The surface covered by the nanobody consisted mostly of loops, bordered by a strand and a stretch of helix, on a Burkholderia toxin of the PemK/MazF family of type II toxin-antitoxin systems. All structures were modelled, and computation rather than experiment decided whether a swap strengthened binding, weakened it or left it alone.

Target sequence: MTMINWWESVARGDIVWCWFPNVPSMDRPAKPRPAFVMKVYPPVNDYSGNRVMVAYGTSKTTMRYPWDVIISPYVWVDTGLATVTRFDFTQRVAMPFTDQWFAVPDWNSRATTPILGRAPIDDPAFAADLTRAIGAGSAKMKADDAAAAAKAASSGSS

Starting nanobody, numbered sequentially rather than by an antibody scheme: QVQLQESGGGLVQPGGSLRLSCAASGSVSSILGMGWYRQAPGKQREPVAISNQYGSTRYAEPVKGRFTISRDNAQNKVYLQMNSLKPEDTAVYYCWLVQLGRPDPSWGQGTQVTVSS

A model of the two together, with the target as the first chain:
């Protein structure tokens, strides 16, 4: 794994090109997708680099849930998104910011990093929308975990 | 499908005013943004005024203070009030709309604005 200056530049609110894994198996997907950088964890030692918490991005936008933020590149021009994208804050994963999980977009010959652009996190209305979505996402994840635990407990008969 | 129809273009003297209208019809879902672009002869289509999903507005620098975008959500209309018009505002003006569930904007056919003495 080659250390590139990527991890010195990544910040909360960046939109990144990501091999977003299936959780908890951590299987790599067939293709990269946009992901929203929720948090950057600084290195724990000189060789570990930044880790990032990212939220899942999809072009499937026929639904809007309380845990979603929708970003259109036609409205927010600095995002680097190719199309209207839904970021789902129930799907989060923390990973090293390395080429194991992130890719320079091959469709952009000028790109030198996995960072596509930035979400408008300095806009107060967007920031409020983001806070709502993250909170709703955390609540949904907690509810789903509780339901899964209850279901596993009840299916232990036989 | 959404269809957009612009109106209100025309010929006006420098310093004059025009009000453009755009009516959206068809299956309009949640609007993520709407506004106006323009294209002058030999130039690329450029943004003029954008209303985002939160109702806040942005204007291109050449039109700030002179143009005002507004919306009538009950009638699915957007307007562009253009004051203090200059010859460099001459262009075809296009309404556009981005909505949930569609990957690309819907565009109107355009309305010509000509500013000349």
């Amino acid at each position: 794994m080659t250390m590139i200056n990527w991890w010195e530049s990544v910040a909360r609110g960046d939109i990144v090109w990501c091999w977003f894994p299936n959780v908890p198996s951590m299987d790599r997907p067939a293709k990269p997708r946009p992901a929203f950088v929720m948090k950057v964890y600084p290195p724990v030692n000189d060789y570990s680099g930044n880790r990032v918490m990212v939220a899942y991005g999809t072009s499937k936008t026929t639904m809007r849930y309380p845990w979603d933020v929708i970003i259109s590149p036609y409205v927010w021009v600095d995002t680097g998104l190719a199309t209207v994208t839904r970021f789902d804050f129930t799907q989060r994963v923390a990973m090293p910011f390395t080429d194991q999980w992130f890719a320079v977009p091959d469709w952009n010959s000028r790109a030198t990093t996995p960072i596509l652009g930035r979400a408008p996190i300095d806009d107060p209305a967007f920031a409020a929308d983001l806070t709502r979505a993250i909170g709703a996402g955390s609540a949904k994840m907690k509810a789903d975990d509780a339901a899964a635990a209850a279901k596993a407990a009840s299916s232990g008969s036989s | 499908q959404v269809q957009l129809q612009e109106s209100g273009g025309g010929l006006v003297q420098p310093g004059g005013s025009l009000r453009l209208s755009c009516a959206a019809s068809g299956s309009v879902s949640s609007i993520l943004g709407m506004g106006w672009y323009r294209q002058a002869p030999g130039k690329q289509r450029e943004p003029v005024a954008i209303s985002n999903q939160y109702g806040s507005t942005r204007y291109a620098e050449p039109v700030k203070g002179r143009f005002t975008i507004s919306r009538d959500n009950a009638q699915n209309k957007v307007y562009l009030q253009m004051n203090s018009l200059k010859p460099e505002d001459t262009a075809v003006y296009y309404c556009w709309l981005v909505q949930l569930g569609r990957p690309d904007p819907s565009w109107g056919q355009g309305t010509q604005v000509t500013v000349s003495s």

In the starting model, the binder's CDR1 leaned against target Ile70, while CDR2 covered target Val75, Trp76 and the helix bearing Asp129. CDR3 ran past target Thr61, Tyr74 and Thr83. Every swap below refers to a binder residue.

The first trial made Val98Ser + Asp104Glu in CDR3, and predicted affinity rose. Val98 had rested against target Tyr74, whereas serine donated or accepted a hydrogen bond with target Ser72, suggesting that a small polar group suited this spot. Glu104 preserved the aspartate's hydrogen bond to target Tyr74, and the binder's framework Tyr37 gained one to that residue's backbone. Both swaps were carried forward, with their separate contributions unresolved.

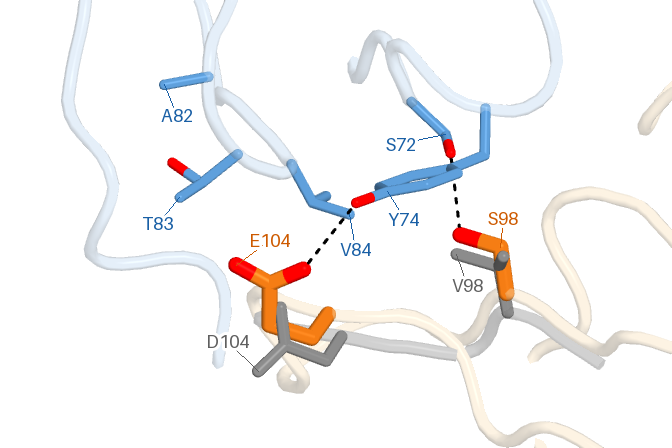
Val98Ser + Asp104Glu near target Ser72, Tyr74 and Val84, with old side chains in gray, new ones in orange and target residues in blue. In every panel, a dashed line is a polar contact in that particular model; a bond that most other predictions lack is treated as absent in the text.

Trial 2 combined Tyr54His in CDR2 with Arg102Gln in CDR3, and predicted affinity fell. Tyr54 had nestled among target Trp76, Ala125 and Phe126 while hydrogen bonding to Asp129; the smaller histidine retained only Ala125. The binder's Asn52 and Gln53 also lost hold of target Trp76. Position 102 was peripheral with either residue, so losing the tyrosine was the likelier cause.

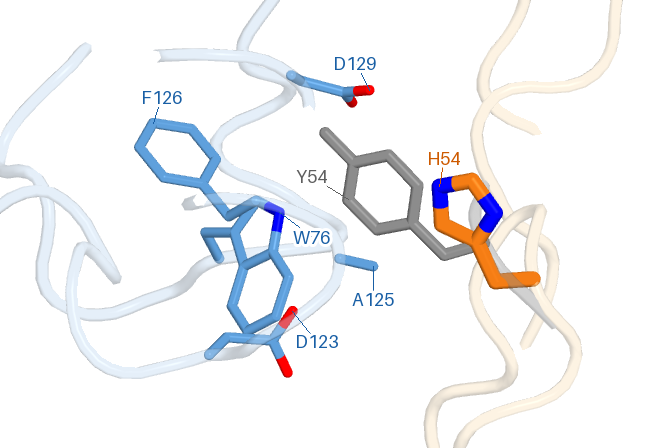
Tyr54His beside target Trp76, Ala125, Phe126 and Asp129.

Trial 3 paired Leu32Glu in CDR1 with Gln99Thr in CDR3. Predicted affinity fell sharply, and the nanobody could not be placed reliably on the target. Leu32 had lain against target Ile70, Ser72 and Val84, a largely nonpolar patch where a carboxylate would probably be costly to bury. Gln99 had made no consistent contact, although its replacement might have affected the loop's shape.

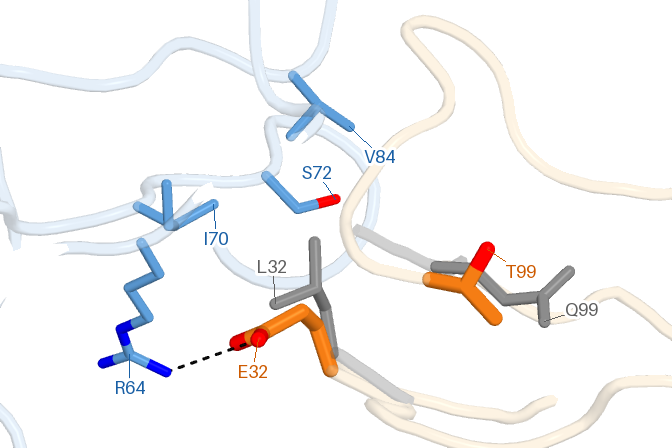
Leu32Glu + Gln99Thr with target Arg64, Ile70, Ser72 and Val84.

With Leu32Pro + Ser98Asn, trial 4 produced a large fall in predicted affinity. Proline reached target Ile70 but gave up the leucine's contacts with Ser72 and Val84. Asn98 kept the hydrogen bond to target Ser72 and met Val84, while the binder's Tyr37 lost its backbone bond. Poorer coverage by proline, or its constraint on CDR1, may have been responsible, but asparagine could not be excluded.

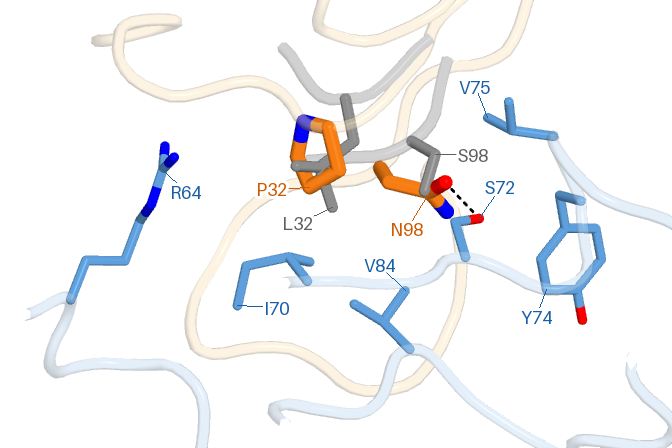
Leu32Pro + Ser98Asn among target Ile70, Ser72, Tyr74 and Val84.

Gly33Ala in CDR1 + Arg102Asp in CDR3 came next, in trial 5. Predicted affinity fell steeply and no dependable binding mode emerged. Gly33 had only grazed target Val75, as Arg102 had target Thr61 and Val84, so direct contacts did not explain the result. Even a methyl group may have crowded position 33, or the charge reversal may have been unfavorable.

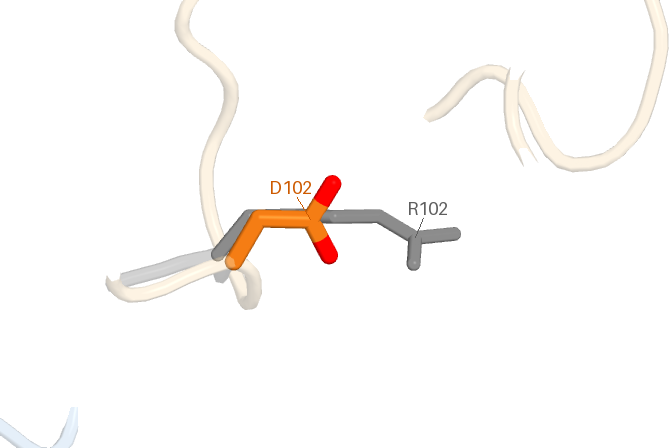
Arg102Asp, with no target residue near enough to be drawn.

Trial 6 introduced Gln53Phe in CDR2 + Ser98Val, and predicted affinity fell heavily, leaving the complex uncertain. Gln53 had hydrogen bonded to target Trp76 and the backbone of Ile70, which phenylalanine's side chain cannot do. Valine likewise removed the hydroxyl that had bonded to target Ser72. Because the starting design had accommodated Val98, the bulky ring at position 53 was the stronger suspect.

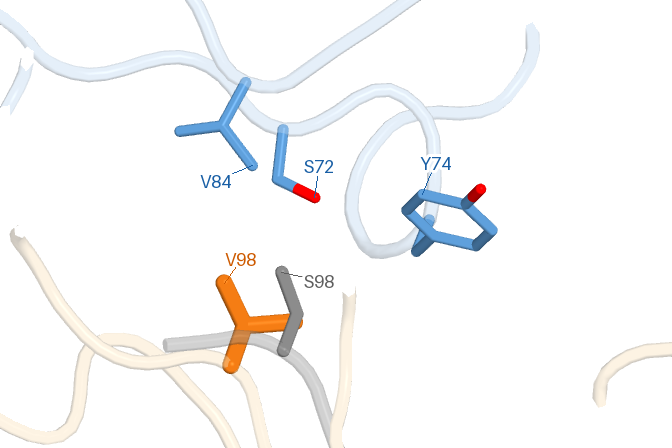
Ser98Val next to target Ser72, Tyr74 and Val84.

Leu100Met, alone in CDR3 in trial 7, raised predicted affinity. Leucine had contacted target Thr61, Arg64 and Ile70; methionine kept Arg64 and Ile70 and exchanged Thr61 for Met63. Its longer, flexible chain presumably fitted this edge of the site more closely. The gain came even though the binder's Tyr37 lost its backbone bond to target Tyr74 and Trp107 lost contact with the same residue. Met100 joined the best design so far.

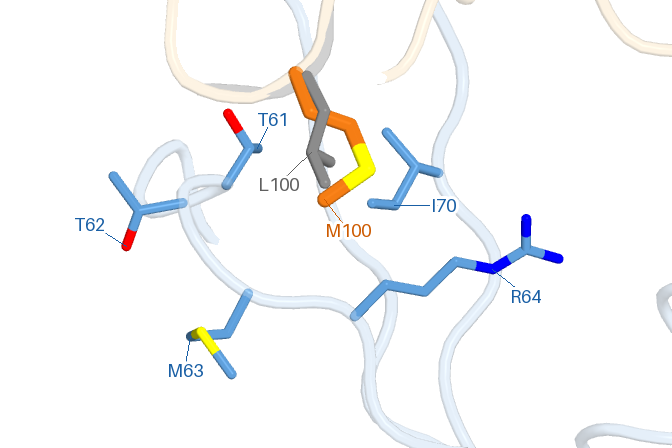
Leu100Met alongside target Thr61, Met63, Arg64 and Ile70.

Trial 8 tested Ser98Tyr by itself. Predicted affinity fell a long way, with no trustworthy model of the complex. Tyrosine also carries a hydroxyl, but at the end of a large ring, which probably could not fit where serine had bonded to target Ser72.

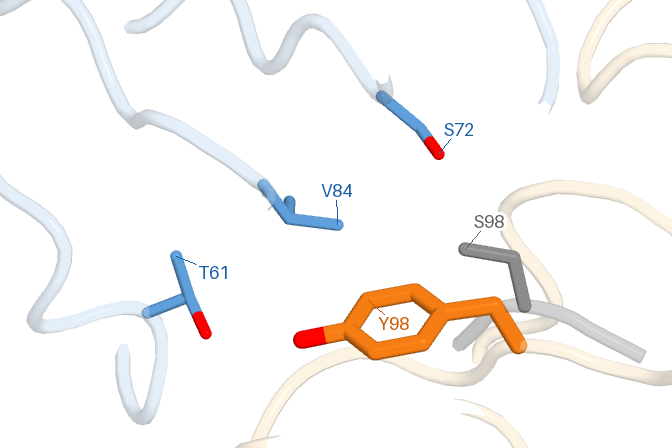
Ser98Tyr with target Thr61, Ser72 and Val84.

In trial 9, Gln53Glu + Trp96Met brought a rise in predicted affinity. Glu53 traded the glutamine's hydrogen bonds for a salt bridge with target Arg64. At the base of CDR3, Met96 stayed against target Tyr74 but gave up the tryptophan's contact with Val75. Meanwhile, the binder's Tyr37 and Trp107 returned to target Tyr74, and its Pro47 met target Val77. Charge pairing, closer seating of the framework around the slimmer methionine, or both could have accounted for the gain. The pair was kept.

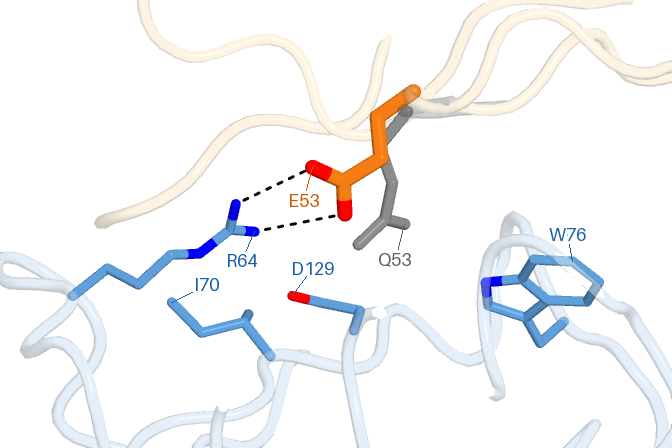
Gln53Glu near target Arg64, Ile70, Trp76 and Asp129.

Trial 10 applied Arg102His + Pro103Leu to CDR3, and predicted affinity held about steady. Histidine remained as marginal as arginine. Leu103 added contact with target Ser59 while keeping the proline's contact with Thr83 and its main-chain hydrogen bond to Val84. The backbone seemed to matter more here than the side chains, and neither swap was adopted.

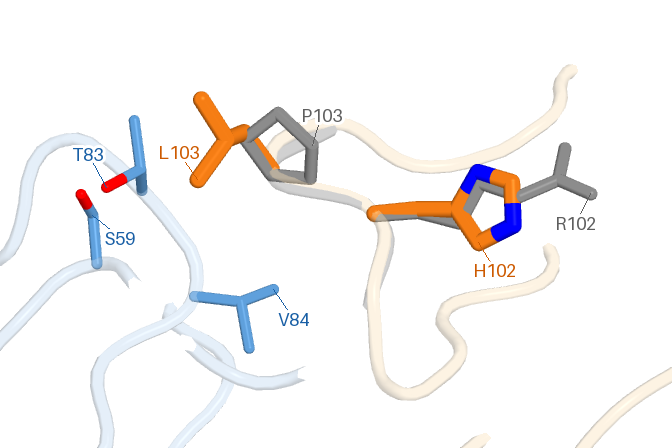
Arg102His + Pro103Leu by target Ser59, Thr83 and Val84.

After Arg58Asn in CDR2, trial 11, predicted affinity was essentially unchanged. Arginine had lain against target Trp76 and formed a salt bridge with Asp123, whereas asparagine merely brushed Val75 and Trp76. The bridge evidently contributed little overall, perhaps because water competed for both charges. Arg58 stayed.

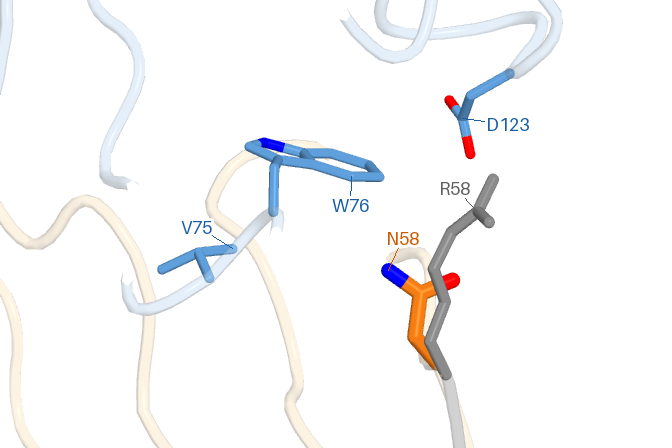
Arg58Asn with target Val75, Trp76 and Asp123.

Glu104Gly, in trial 12, left predicted affinity much as it was. By this stage Glu104 only skimmed target Tyr74, and glycine did the same. The earlier hydrogen bond was already absent from the best design so far, so there was apparently little to lose. The swap was not retained.

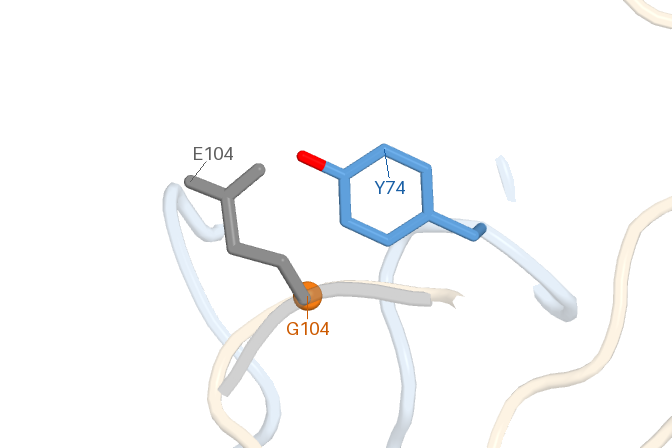
Glu104Gly beside target Tyr74.

Trial 13 made Ile50Val + Arg58Gln in CDR2, with no clear shift in predicted affinity. The shorter valine still covered target Val75. Glutamine maintained contact with target Trp76 without the salt bridge to Asp123, again suggesting that this charge pair was dispensable. The best design so far stood.

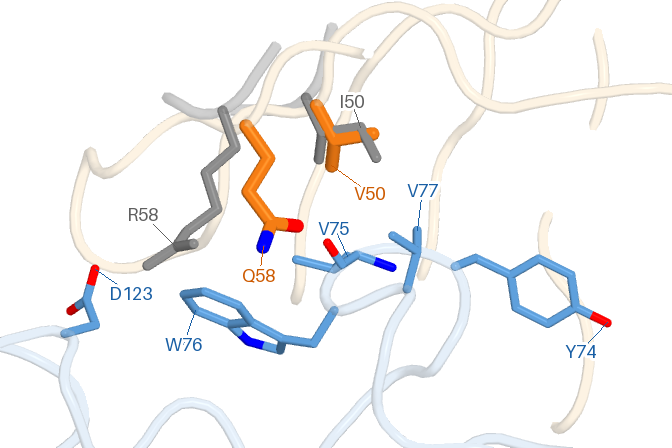
Ile50Val + Arg58Gln along target Val75, Trp76, Val77 and Asp123.

Trial 14 brought together Ile50Leu + Glu53Asp, and predicted affinity fell. Leucine still met target Val75, but aspartate, a methylene shorter than glutamate, scarcely reached target Arg64 and lost the salt bridge. A new hydrogen bond from the binder's Ser56 to target Asp123 did not compensate. The shortened reach offered the simplest explanation, although leucine's different branching might also have contributed.

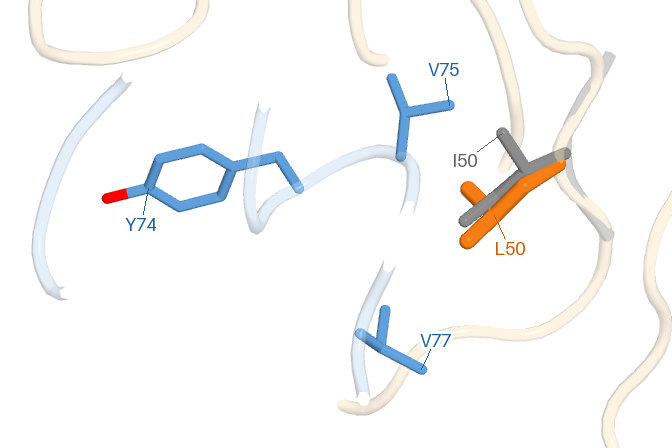
Ile50Leu near target Tyr74, Val75 and Val77.

For Gly33Pro + Arg102Gln, in trial 15, the fall in predicted affinity was large, and the nanobody's position became indeterminate. Both original residues had made only glancing contacts. Gln102 had appeared in a placeable complex in trial 2, whereas replacing Gly33 had now twice accompanied the loss of one. This suggested a need for glycine's small size or backbone freedom near target Val75, though neither replacement was tested alone.

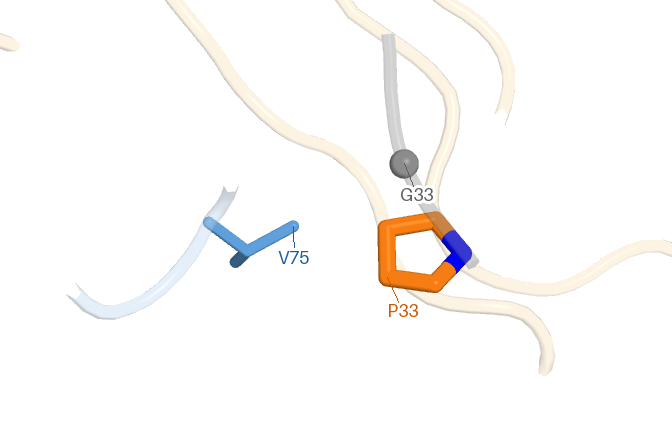
Gly33Pro next to target Val75.

The best design overall came from trial 9 and carried Gln53Glu + Trp96Met + Val98Ser + Leu100Met + Asp104Glu. Its predicted affinity was far above that of the starting nanobody, and its interface was modelled with confidence.

Final sequence: QVQLQESGGGLVQPGGSLRLSCAASGSVSSILGMGWYRQAPGKQREPVAISNEYGSTRYAEPVKGRFTISRDNAQNKVYLQMNSLKPEDTAVYYCMLSQMGRPEPSWGQGTQVTVSS

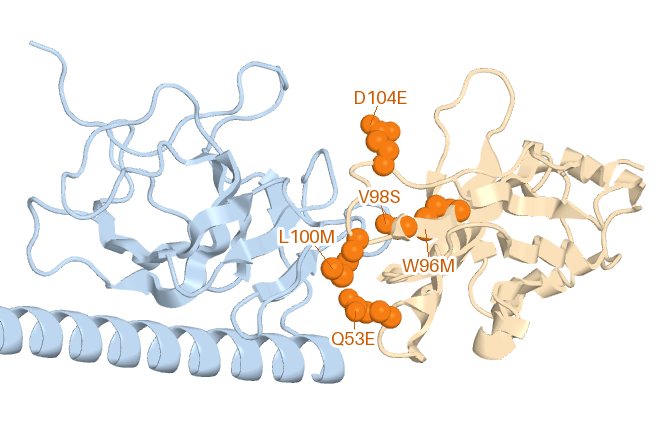
The final complex, with the target in pale blue, the binder in pale orange and side chains that differ from the start as orange spheres.

For this target, the predictions favored nonpolar coverage of the loops, joined to polar groups of the right length. Binder Leu32 covered target Ile70 and Val84, flexible Met100 reached target Met63, and Ile or Val at position 50 suited target Val75. Binder Met96, Tyr37, Pro105 and Trp107 gathered around target Tyr74. Tyrosine at position 54 supplied both a ring for the Trp76 and Phe126 region and a hydroxyl for Asp129. Position 53 did best with a glutamate long enough to reach target Arg64, and position 98 with a small serine facing target Ser72. The backbone of binder residues 101 and 103 fastened CDR3 to target Thr61 and Val84.

Positions 58, 103 and 104 accepted the side chains tried, and position 102 accepted histidine. The predictions argued most directly against a bulky ring at position 98. On the evidence of paired swaps, they also disfavored charge or proline at 32, replacement of Gly33, phenylalanine or aspartate at 53, and histidine in place of Tyr54.